# Reading a nanobody interface with Immunity protein 50

The starting design is a 116-residue nanobody that sits against its target, Immunity protein 50, using its three binding loops, CDR1, CDR2 and CDR3.

Target sequence: MTHLNLRNVIPRCFDRREFEQMDRPAIRHGDHVELACEAVDWVDRDIFPAVVRVVFTDAQGSAWSLVDKAPIFSTDLDSTSALPRPAAVRCVVEEFRAASDAASTPLVLVSTEPDKVAAEDGTSLFLVSLDLLRPSAAR

Starting nanobody: EVQLVESGGGLVQPGRSLTLSCAASGFTSDILFMGWYRQAPGKQRELVAAITDGATYYADSVKGRFTISRDNAKNSIYLQMNSLRPEDTALYYCAAEAFSSDDLYWGQGTQVTVSS

Folding the sequences together gives this model.
């Protein structure tokens, strides 16, 4: 019988109060945000910039894979970097869906189109948990 | 209007050094990568050196002799070319790619001639 002790492993949540106090000026249609993802495979190391695969899971539990040049996802990856490691993709907020109760995490519809990034099937709109997002400075 | 302006080419003797400069202007989005390509007579254009925020690249033929660097305040890159050989004779082009573009932007090129 396996027992997971969560109190020492992962912080329970982000500070939602900080996000919610900033939510009108920081999280609304047209805001630039970064979507957290993980770089997991080098797809092509023999070109420059090298091509990498990043993954994330959307709010509906679907796994997504984006393949593009490494500097799109990270400012510190080069073709010798060990994977997996944290990465992010820039996106723009299309729709914010406030939580219906305090126990639910808000959902955000984001687009990766401004940087011309898409999933391998061409999808560039994703419904994700607010927990995967952070504000983005213009880069 | 996007512009890439190269300078620093010239005629030099083998074994000497040159520094190429490229200043970028008119970009409205972040620059994903910048680099130097060269094209010798009768040959295809090849990537010589390139730089991103996290990485540099050098062609095998120039490793140890050429160094690329970047000055973000001036939106410029440089190519220090040491121990020049006649085989380095080429038209050298600055190139850049922005996040919001699928295409490379090109400068007009600057000629480097290495001859006795």
């Amino acid at each position: 019988m396996t027992h997971l002790n969560l109190r020492n492993v992962i912080p329970r949540c982000f500070d939602r109060r900080e996000f919610e106090q900033m939510d009108r000026p920081a999280i609304r249609h047209g805001d630039h945000v970064e979507l957290a993802c993980e770089a997991v495979d080098w797809v092509d190391r023999d070109i420059f910039p090298a091509v990498v695969r990043v993954v994330f899971t959307d709010a509906q539990g679907s796994a997504w894979s984006l393949v593009d040049k490494a500097p799109i996802f990270s400012t510190d990856l080069d073709s010798t970097s060990a994977l997996p490691r944290p990465a992010a993709v820039r996106c723009v907020v299309e729709e914010f869906r406030a939580a219906s109760d305090a126990a639910s995490t808000p959902l955000v519809l984001v687009s990766t189109e401004p940087d011309k990034v898409a999933a391998e099937d061409g999808t560039s709109l994703f419904l994700v948990s607010l927990d995967l997002l952070r504000p983005s400075a213009a880069r | 209007e996007v512009q890439l302006v190269e300078s620093g080419g010239g005629l030099v003797q083998p074994g000497r050094s040159l520094t190429l400069s490229c200043a970028a202007s008119g970009f409205t989005s972040d620059i994903l990568f910048m680099g130097w390509y060269r094209q010798a007579p009768g040959k295809q254009r090849e990537l010589v050196a390139a730089i991103t925020d996290g990485a540099t690249y050098y062609a095998d033929s120039v490793k140890g002799r050429f160094t690329i660097s970047r000055d973000n305040a001036k939106n410029s890159i440089y190519l220090q070319m040491n121990s020049l050989r006649p085989e380095d004779t080429a038209l050298y082009y600055c190139a850049a790619e922005a996040f919001s573009s699928d295409d490379l932007y090109w400068g007009q090129g600057t000629q480097v001639t290495v001859s006795s």

All structures and binding effects described here are computed, not measured. Residues are numbered sequentially along each chain.

The binder's CDR2 gathers around target Phe48 and runs beside the target loop from Thr75 to Asp78. Binder Leu32 and Phe99 meet the helical segment containing target Pro71 and Ile72, while binder Asp30 and Glu97 form salt bridges with target Arg90 and Lys69, respectively. Each step mutates the best design so far.

## Step 1

Binder Phe33 rests on target Pro49, and binder Thr52 on target Phe48 and Pro71. Does mutating phenylalanine 33 to asparagine and threonine 52 to asparagine leave the target bound more firmly?

Result: No, far less firmly in the prediction, and the starting design stays. The variant cannot be placed reliably. Polar amides may suit this nonpolar patch poorly, though neither mutation can be blamed individually.

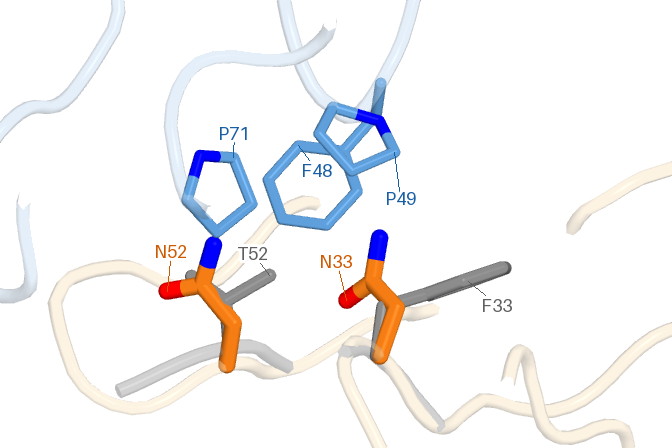
Phenylalanine 33 and threonine 52 to asparagine, overlaid on the earlier pose, with old side chains gray, new ones orange, and target Phe48, Pro49 and Pro71 blue. Dashes in these pictures mark polar contacts in a single prediction; the text follows the consensus of the predictions, so the two can differ.

## Step 2

Binder Leu32 touches target Pro71 and Ile72, and binder Phe99 touches target Ile72, Arg90 and Asp115. Does leucine 32 to valine, with phenylalanine 99 to tyrosine, improve or worsen binding?

Result: It worsens predicted binding, and both are dropped. Tyrosine keeps the old ring's partners, but valine no longer reaches target Ile72. That gap is a plausible cause, although the added hydroxyl could also matter.

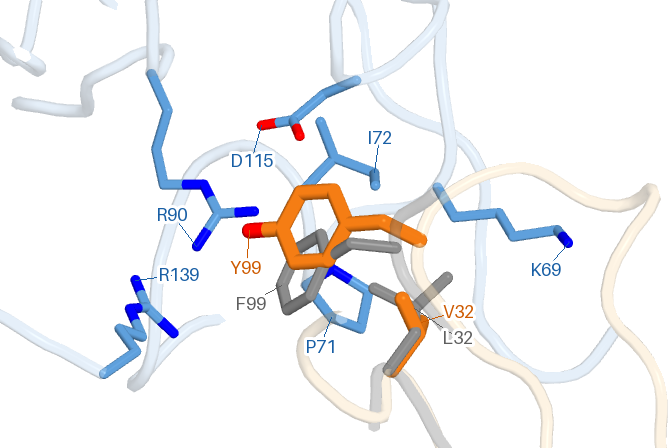
Leucine 32 to valine and phenylalanine 99 to tyrosine, near target Pro71, Ile72, Arg90 and Asp115.

## Step 3

Binder Thr56 only grazes target Phe48, as binder Asp102 does target Lys116. Are threonine 56 to glycine and aspartate 102 to valine tolerated without loss of affinity?

Result: Yes, predicted affinity is about unchanged, and neither is kept. Neither new residue holds a lasting contact. Target Phe48 trades binder Thr52 and Ala55 for Leu47, while Thr52 hydrogen-bonds to the backbone of target Thr75. The replaced side chains seem to contribute little at this stage.

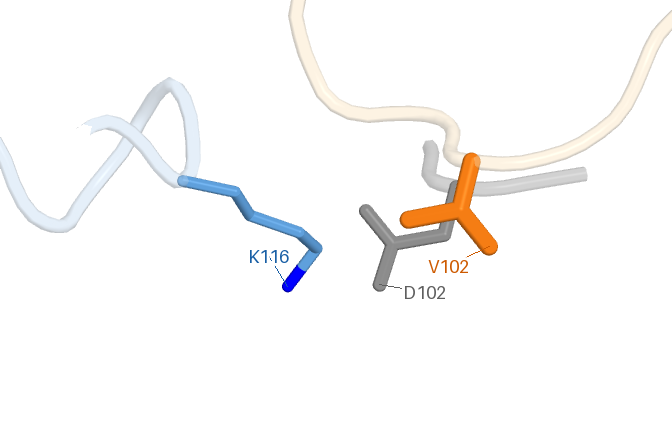
Aspartate 102 to valine, near target Lys116.

## Step 4

In CDR1, Leu32 lies against target Pro71 and Ile72. Would the leucine 32 to tryptophan variant bind less well than the best design so far?

Result: Yes, it is predicted to bind far less well and is discarded. No dependable binding arrangement emerges. The bulky indole is probably hard to accommodate beside the helix in this design.

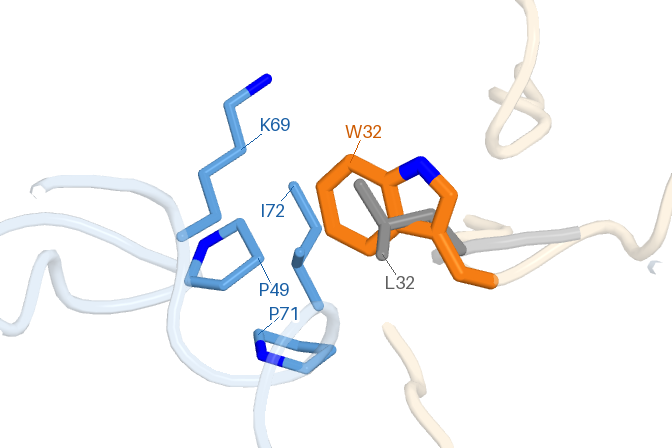
Leucine 32 to tryptophan, near target Lys69, Pro71 and Ile72.

## Step 5

Next along CDR1, Phe33 contacts target Pro49. Does phenylalanine 33 to tryptophan compromise recognition of the target?

Result: No, predicted recognition improves, and the mutation is carried forward. Tryptophan covers target Phe48 as well as Pro49. Phe48 also gains binder Leu47 while losing Thr52 and Ala55, and binder Glu97 settles against target Lys69. The broader ring likely buries more of this nonpolar loop.

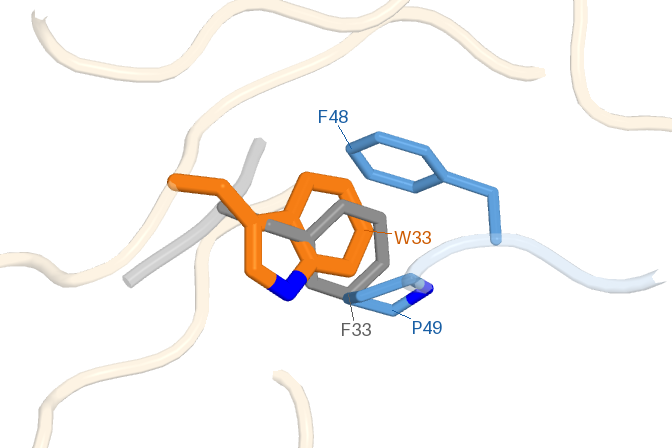
Phenylalanine 33 to tryptophan, near target Phe48 and Pro49.

## Step 6

Binder Thr52 now touches target Pro71, while binder Phe99 spans target Ile72, Arg90 and Asp115. With threonine 52 to valine and phenylalanine 99 to methionine, would the complex be more or less stable?

Result: Far less stable, as modelled, so neither is kept. Valine still meets Pro71, but methionine retains only Asp115, and binder Gly54 loses its backbone hydrogen bond with target Thr75. Losing the ring, the hydroxyl or both could be responsible.

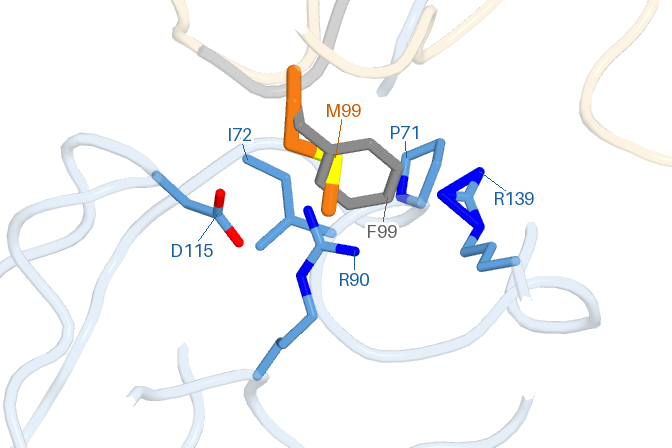
Phenylalanine 99 to methionine, near target Ile72, Arg90 and Asp115.

## Step 7

In CDR2, the methyl group of Ala50 meets target Phe48. Does alanine 50 to isoleucine leave the target held more firmly?

Result: No, the predicted hold is far weaker, and alanine stays. Isoleucine still touches Phe48, but binder Tyr57 shifts from that ring to target Asp78. Binder Tyr37 gains a hydrogen bond to the Phe48 backbone, and binder Asp53 reaches target Arg139. Despite these additions, the branched side chain probably crowds Phe48.

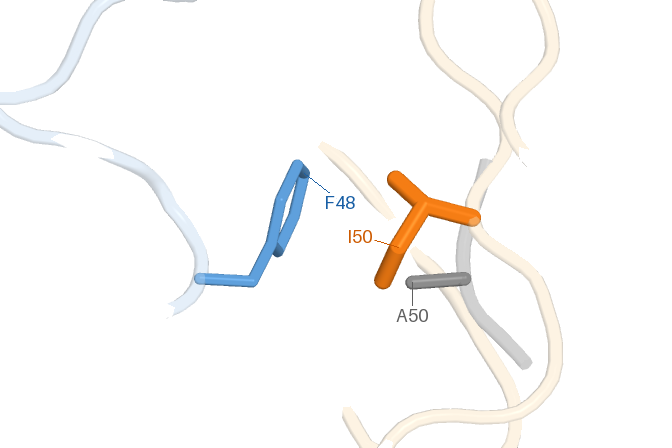
Alanine 50 to isoleucine, near target Phe48.

## Step 8

Binder Asp30 pairs with target Arg90, and binder Leu32 leans on target Pro71 and Ile72. Does aspartate 30 to glutamine, with leucine 32 to phenylalanine, improve or worsen binding?

Result: It greatly worsens predicted binding, and both are dropped. The variant's placement is too uncertain to assign contacts. Removing the charge and adding a rigid ring are both plausible costs, which this step cannot separate.

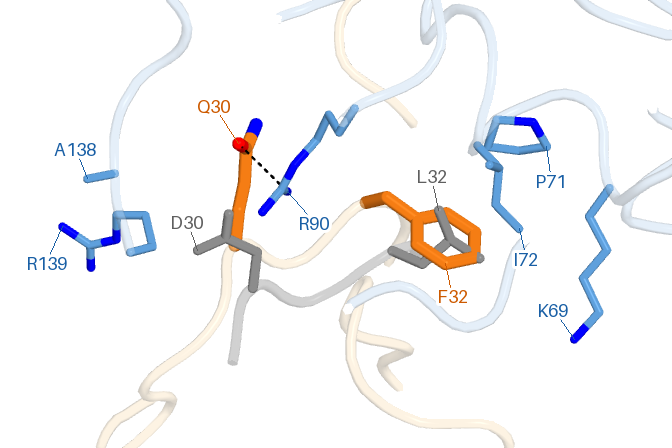
Aspartate 30 to glutamine and leucine 32 to phenylalanine, near target Pro71, Ile72, Arg90 and Arg139.

## Step 9

Binder Ala50 still sits against target Phe48. Is alanine 50 to glycine tolerated without loss of affinity?

Result: Yes, and predicted affinity even improves, so glycine is carried forward. It only brushes Phe48, but binder Thr52 now reaches target Phe48 and Pro49. Removing the methyl seems to let the target loop settle closer, which fits the penalty for isoleucine.

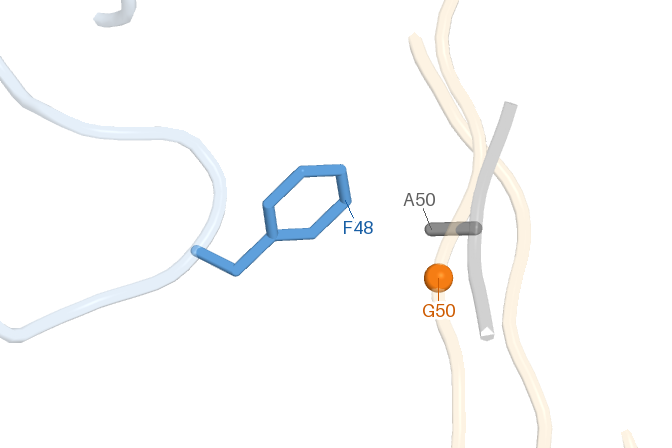
Alanine 50 to glycine, near target Phe48.

## Step 10

Binder Gly54 shares a backbone hydrogen bond with target Thr75, and binder Ser100 skims target Pro114 and Lys116. Would a variant with glycine 54 to alanine and serine 100 to glycine bind less well?

Result: No, it is expected to bind better, and both are carried forward. Alanine touches target Asp76 and Leu77 in place of the Thr75 bond. The new glycine makes a backbone hydrogen bond with target Asp115, and binder Asp102 gains a salt bridge with target Lys116. Added packing in CDR2 and backbone freedom in CDR3 may each help.

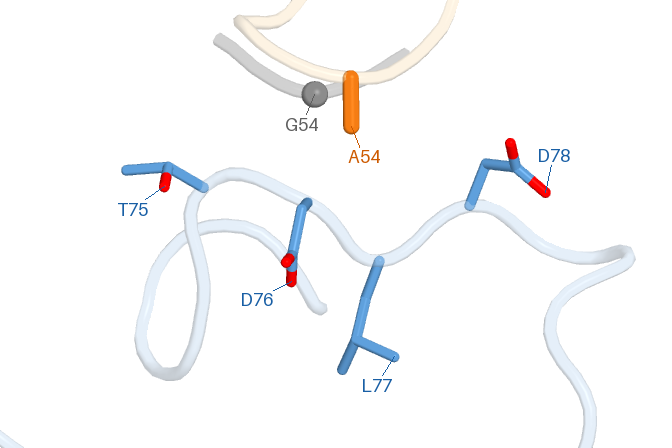
Glycine 54 to alanine, near target Thr75, Asp76 and Leu77.

## Step 11

Binder Thr52 now contacts target Phe48, Pro49 and Pro71. Does threonine 52 to serine compromise recognition?

Result: No, predicted recognition is essentially unaffected, and threonine stays. Serine makes only glancing contact with Phe48 and Pro71, and binder Ala55 leaves Phe48. Threonine's methyl therefore appears dispensable, despite the contacts lost with it.

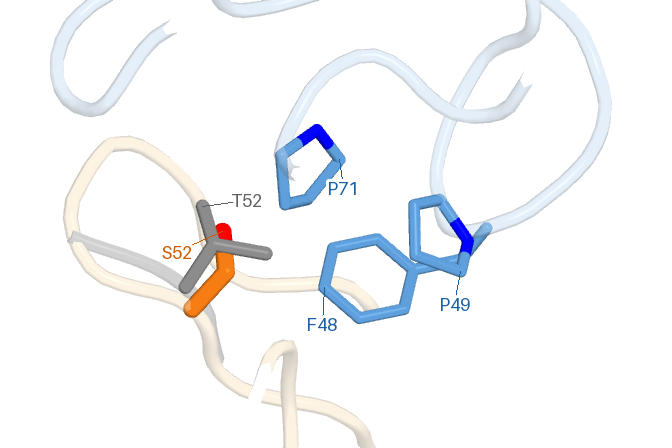
Threonine 52 to serine, near target Phe48, Pro49 and Pro71.

## Step 12

Binder Ala54 nestles against target Asp76 and Leu77. If alanine 54 to histidine went into the binder, would the complex be more or less stable?

Result: Less stable in the prediction, so alanine stays. Histidine touches target Thr75 and Asp76 but not Leu77, and binder Ala55 loses target Phe48. The larger, more polar ring may nudge CDR2 out of position.

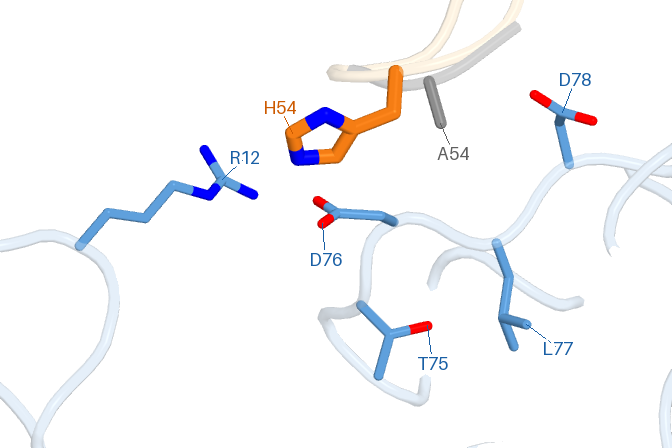
Alanine 54 to histidine, near target Thr75, Asp76 and Leu77.

## Step 13

Binder Ala54 meets target Asp76 and Leu77, and binder Ala55 meets target Phe48 and Asp78. Does alanine 54 to glycine, with alanine 55 to serine, leave the target bound more firmly?

Result: No, less firmly as computed, and both alanines remain. Glycine restores the backbone bond with target Thr75 but gives up alanine's contacts. Serine keeps only Asp78, and binder Thr52 loses target Pro49. Small nonpolar groups seem preferable here, though neither mutation is isolated.

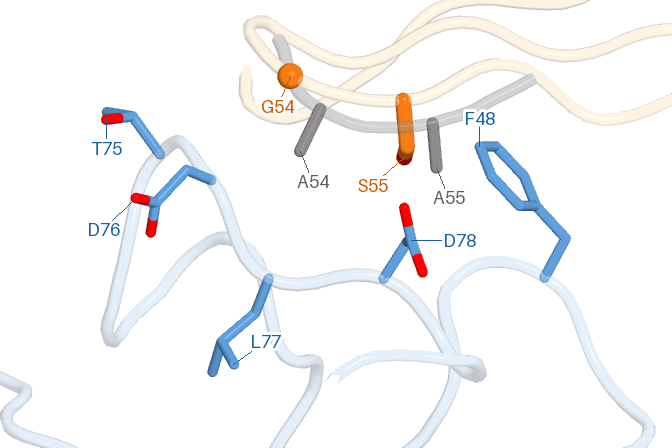
Alanine 54 to glycine and alanine 55 to serine, near target Phe48 and Thr75 through Asp78.

## Step 14

In CDR3, Phe99 lies across target Ile72, Arg90 and Asp115. Does phenylalanine 99 to glutamate improve or worsen binding?

Result: It sharply worsens predicted binding and is discarded. Glutamate loses Ile72 and Arg90 and places its negative charge beside Asp115, whose backbone bond with binder Gly100 disappears. Charge repulsion probably compounds the loss of aromatic packing.

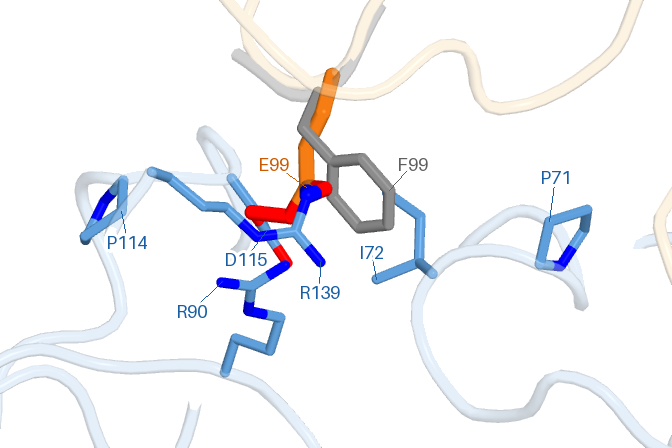
Phenylalanine 99 to glutamate, near target Ile72, Arg90 and Asp115.

## Step 15

Binder Leu32 contacts target Pro71 and Ile72, and binder Glu97 forms a salt bridge with target Lys69. Are leucine 32 to tryptophan and glutamate 97 to glutamine tolerated without loss of affinity?

Result: No, predicted affinity falls, and neither is kept. Tryptophan does find a place here, against Lys69, Pro71 and Ile72, but glutamine has no stable partner. Binder Ala55 loses target Asp78, and binder Asp102 loses target Lys116. The missing salt bridges may matter, as may shifts caused by the larger ring.

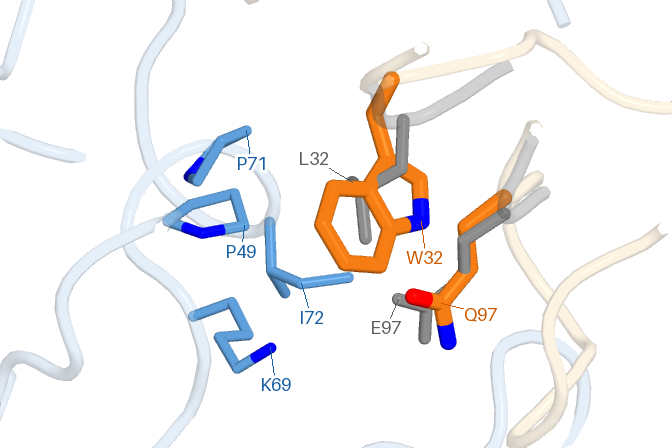
Leucine 32 to tryptophan and glutamate 97 to glutamine, near target Lys69, Pro71 and Ile72.

## Step 16

Binder Ala55 touches target Phe48 and Asp78. Would the alanine 55 to leucine variant bind less well than the best design so far?

Result: Yes, less well in the prediction, so alanine stays. Leucine keeps only Asp78. The backbone of binder Gly100 gains a hydrogen bond to target Lys116, but binder Thr52, Ala54 and Asp102 lose packing against target Pro49, Leu77 and Lys116, respectively. The extra bulk likely disturbs the wider fit.

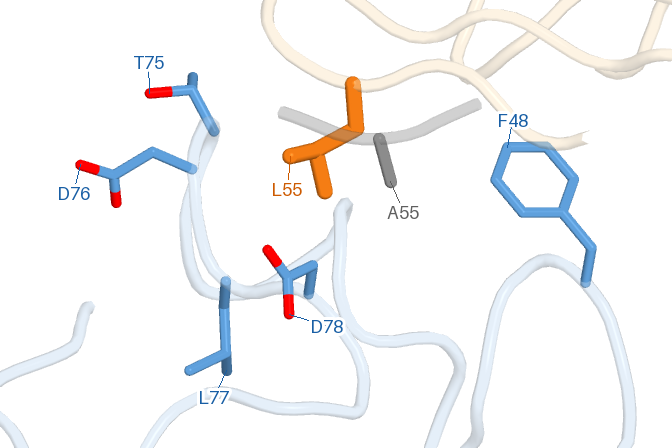
Alanine 55 to leucine, near target Phe48, Leu77 and Asp78.

## What this target wants from a binder

The best design overall comes from step 10 and is predicted to bind far better than the start, with a confidently modelled interface. It combines phenylalanine 33 to tryptophan, alanine 50 to glycine, glycine 54 to alanine and serine 100 to glycine.

Final nanobody: EVQLVESGGGLVQPGRSLTLSCAASGFTSDILWMGWYRQAPGKQRELVAGITDAATYYADSVKGRFTISRDNAKNSIYLQMNSLRPEDTALYYCAAEAFGSDDLYWGQGTQVTVSS

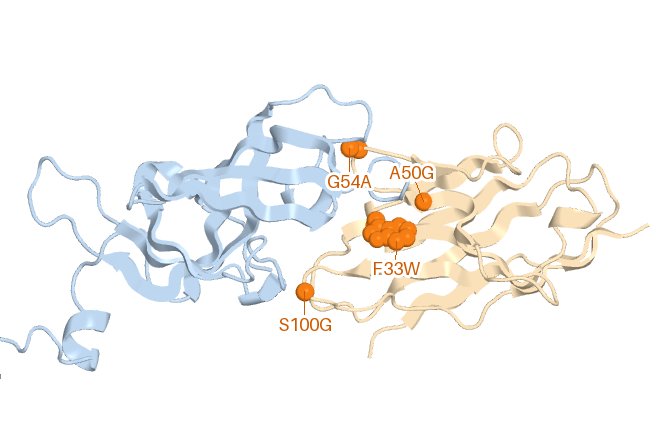
The final complex, with the target pale blue, the binder pale orange and side chains that differ from the start as orange spheres.

The predictions favor a nonpolar cradle with room for target Phe48 and Pro49. On the binder, that means tryptophan at 33 and glycine at 50, supported by Leu47, Tyr57 and threonine or serine at 52. Alanines at 54 and 55 suit the neighbouring target loop, while leucine at 32 and phenylalanine at 99 cover the helical patch at target Pro71 and Ile72.

The favored design also pairs binder Asp30 with target Arg90 and Arg139, binder Glu97 with target Lys69, and binder Asp102 with target Lys116, while binder Gly100 bonds to the target backbone. None of these is tested alone, so their individual worth is less certain.

The predictions disfavor bulk at binder positions 50, 54 and 55, large rings at 32, and negative charge at 99.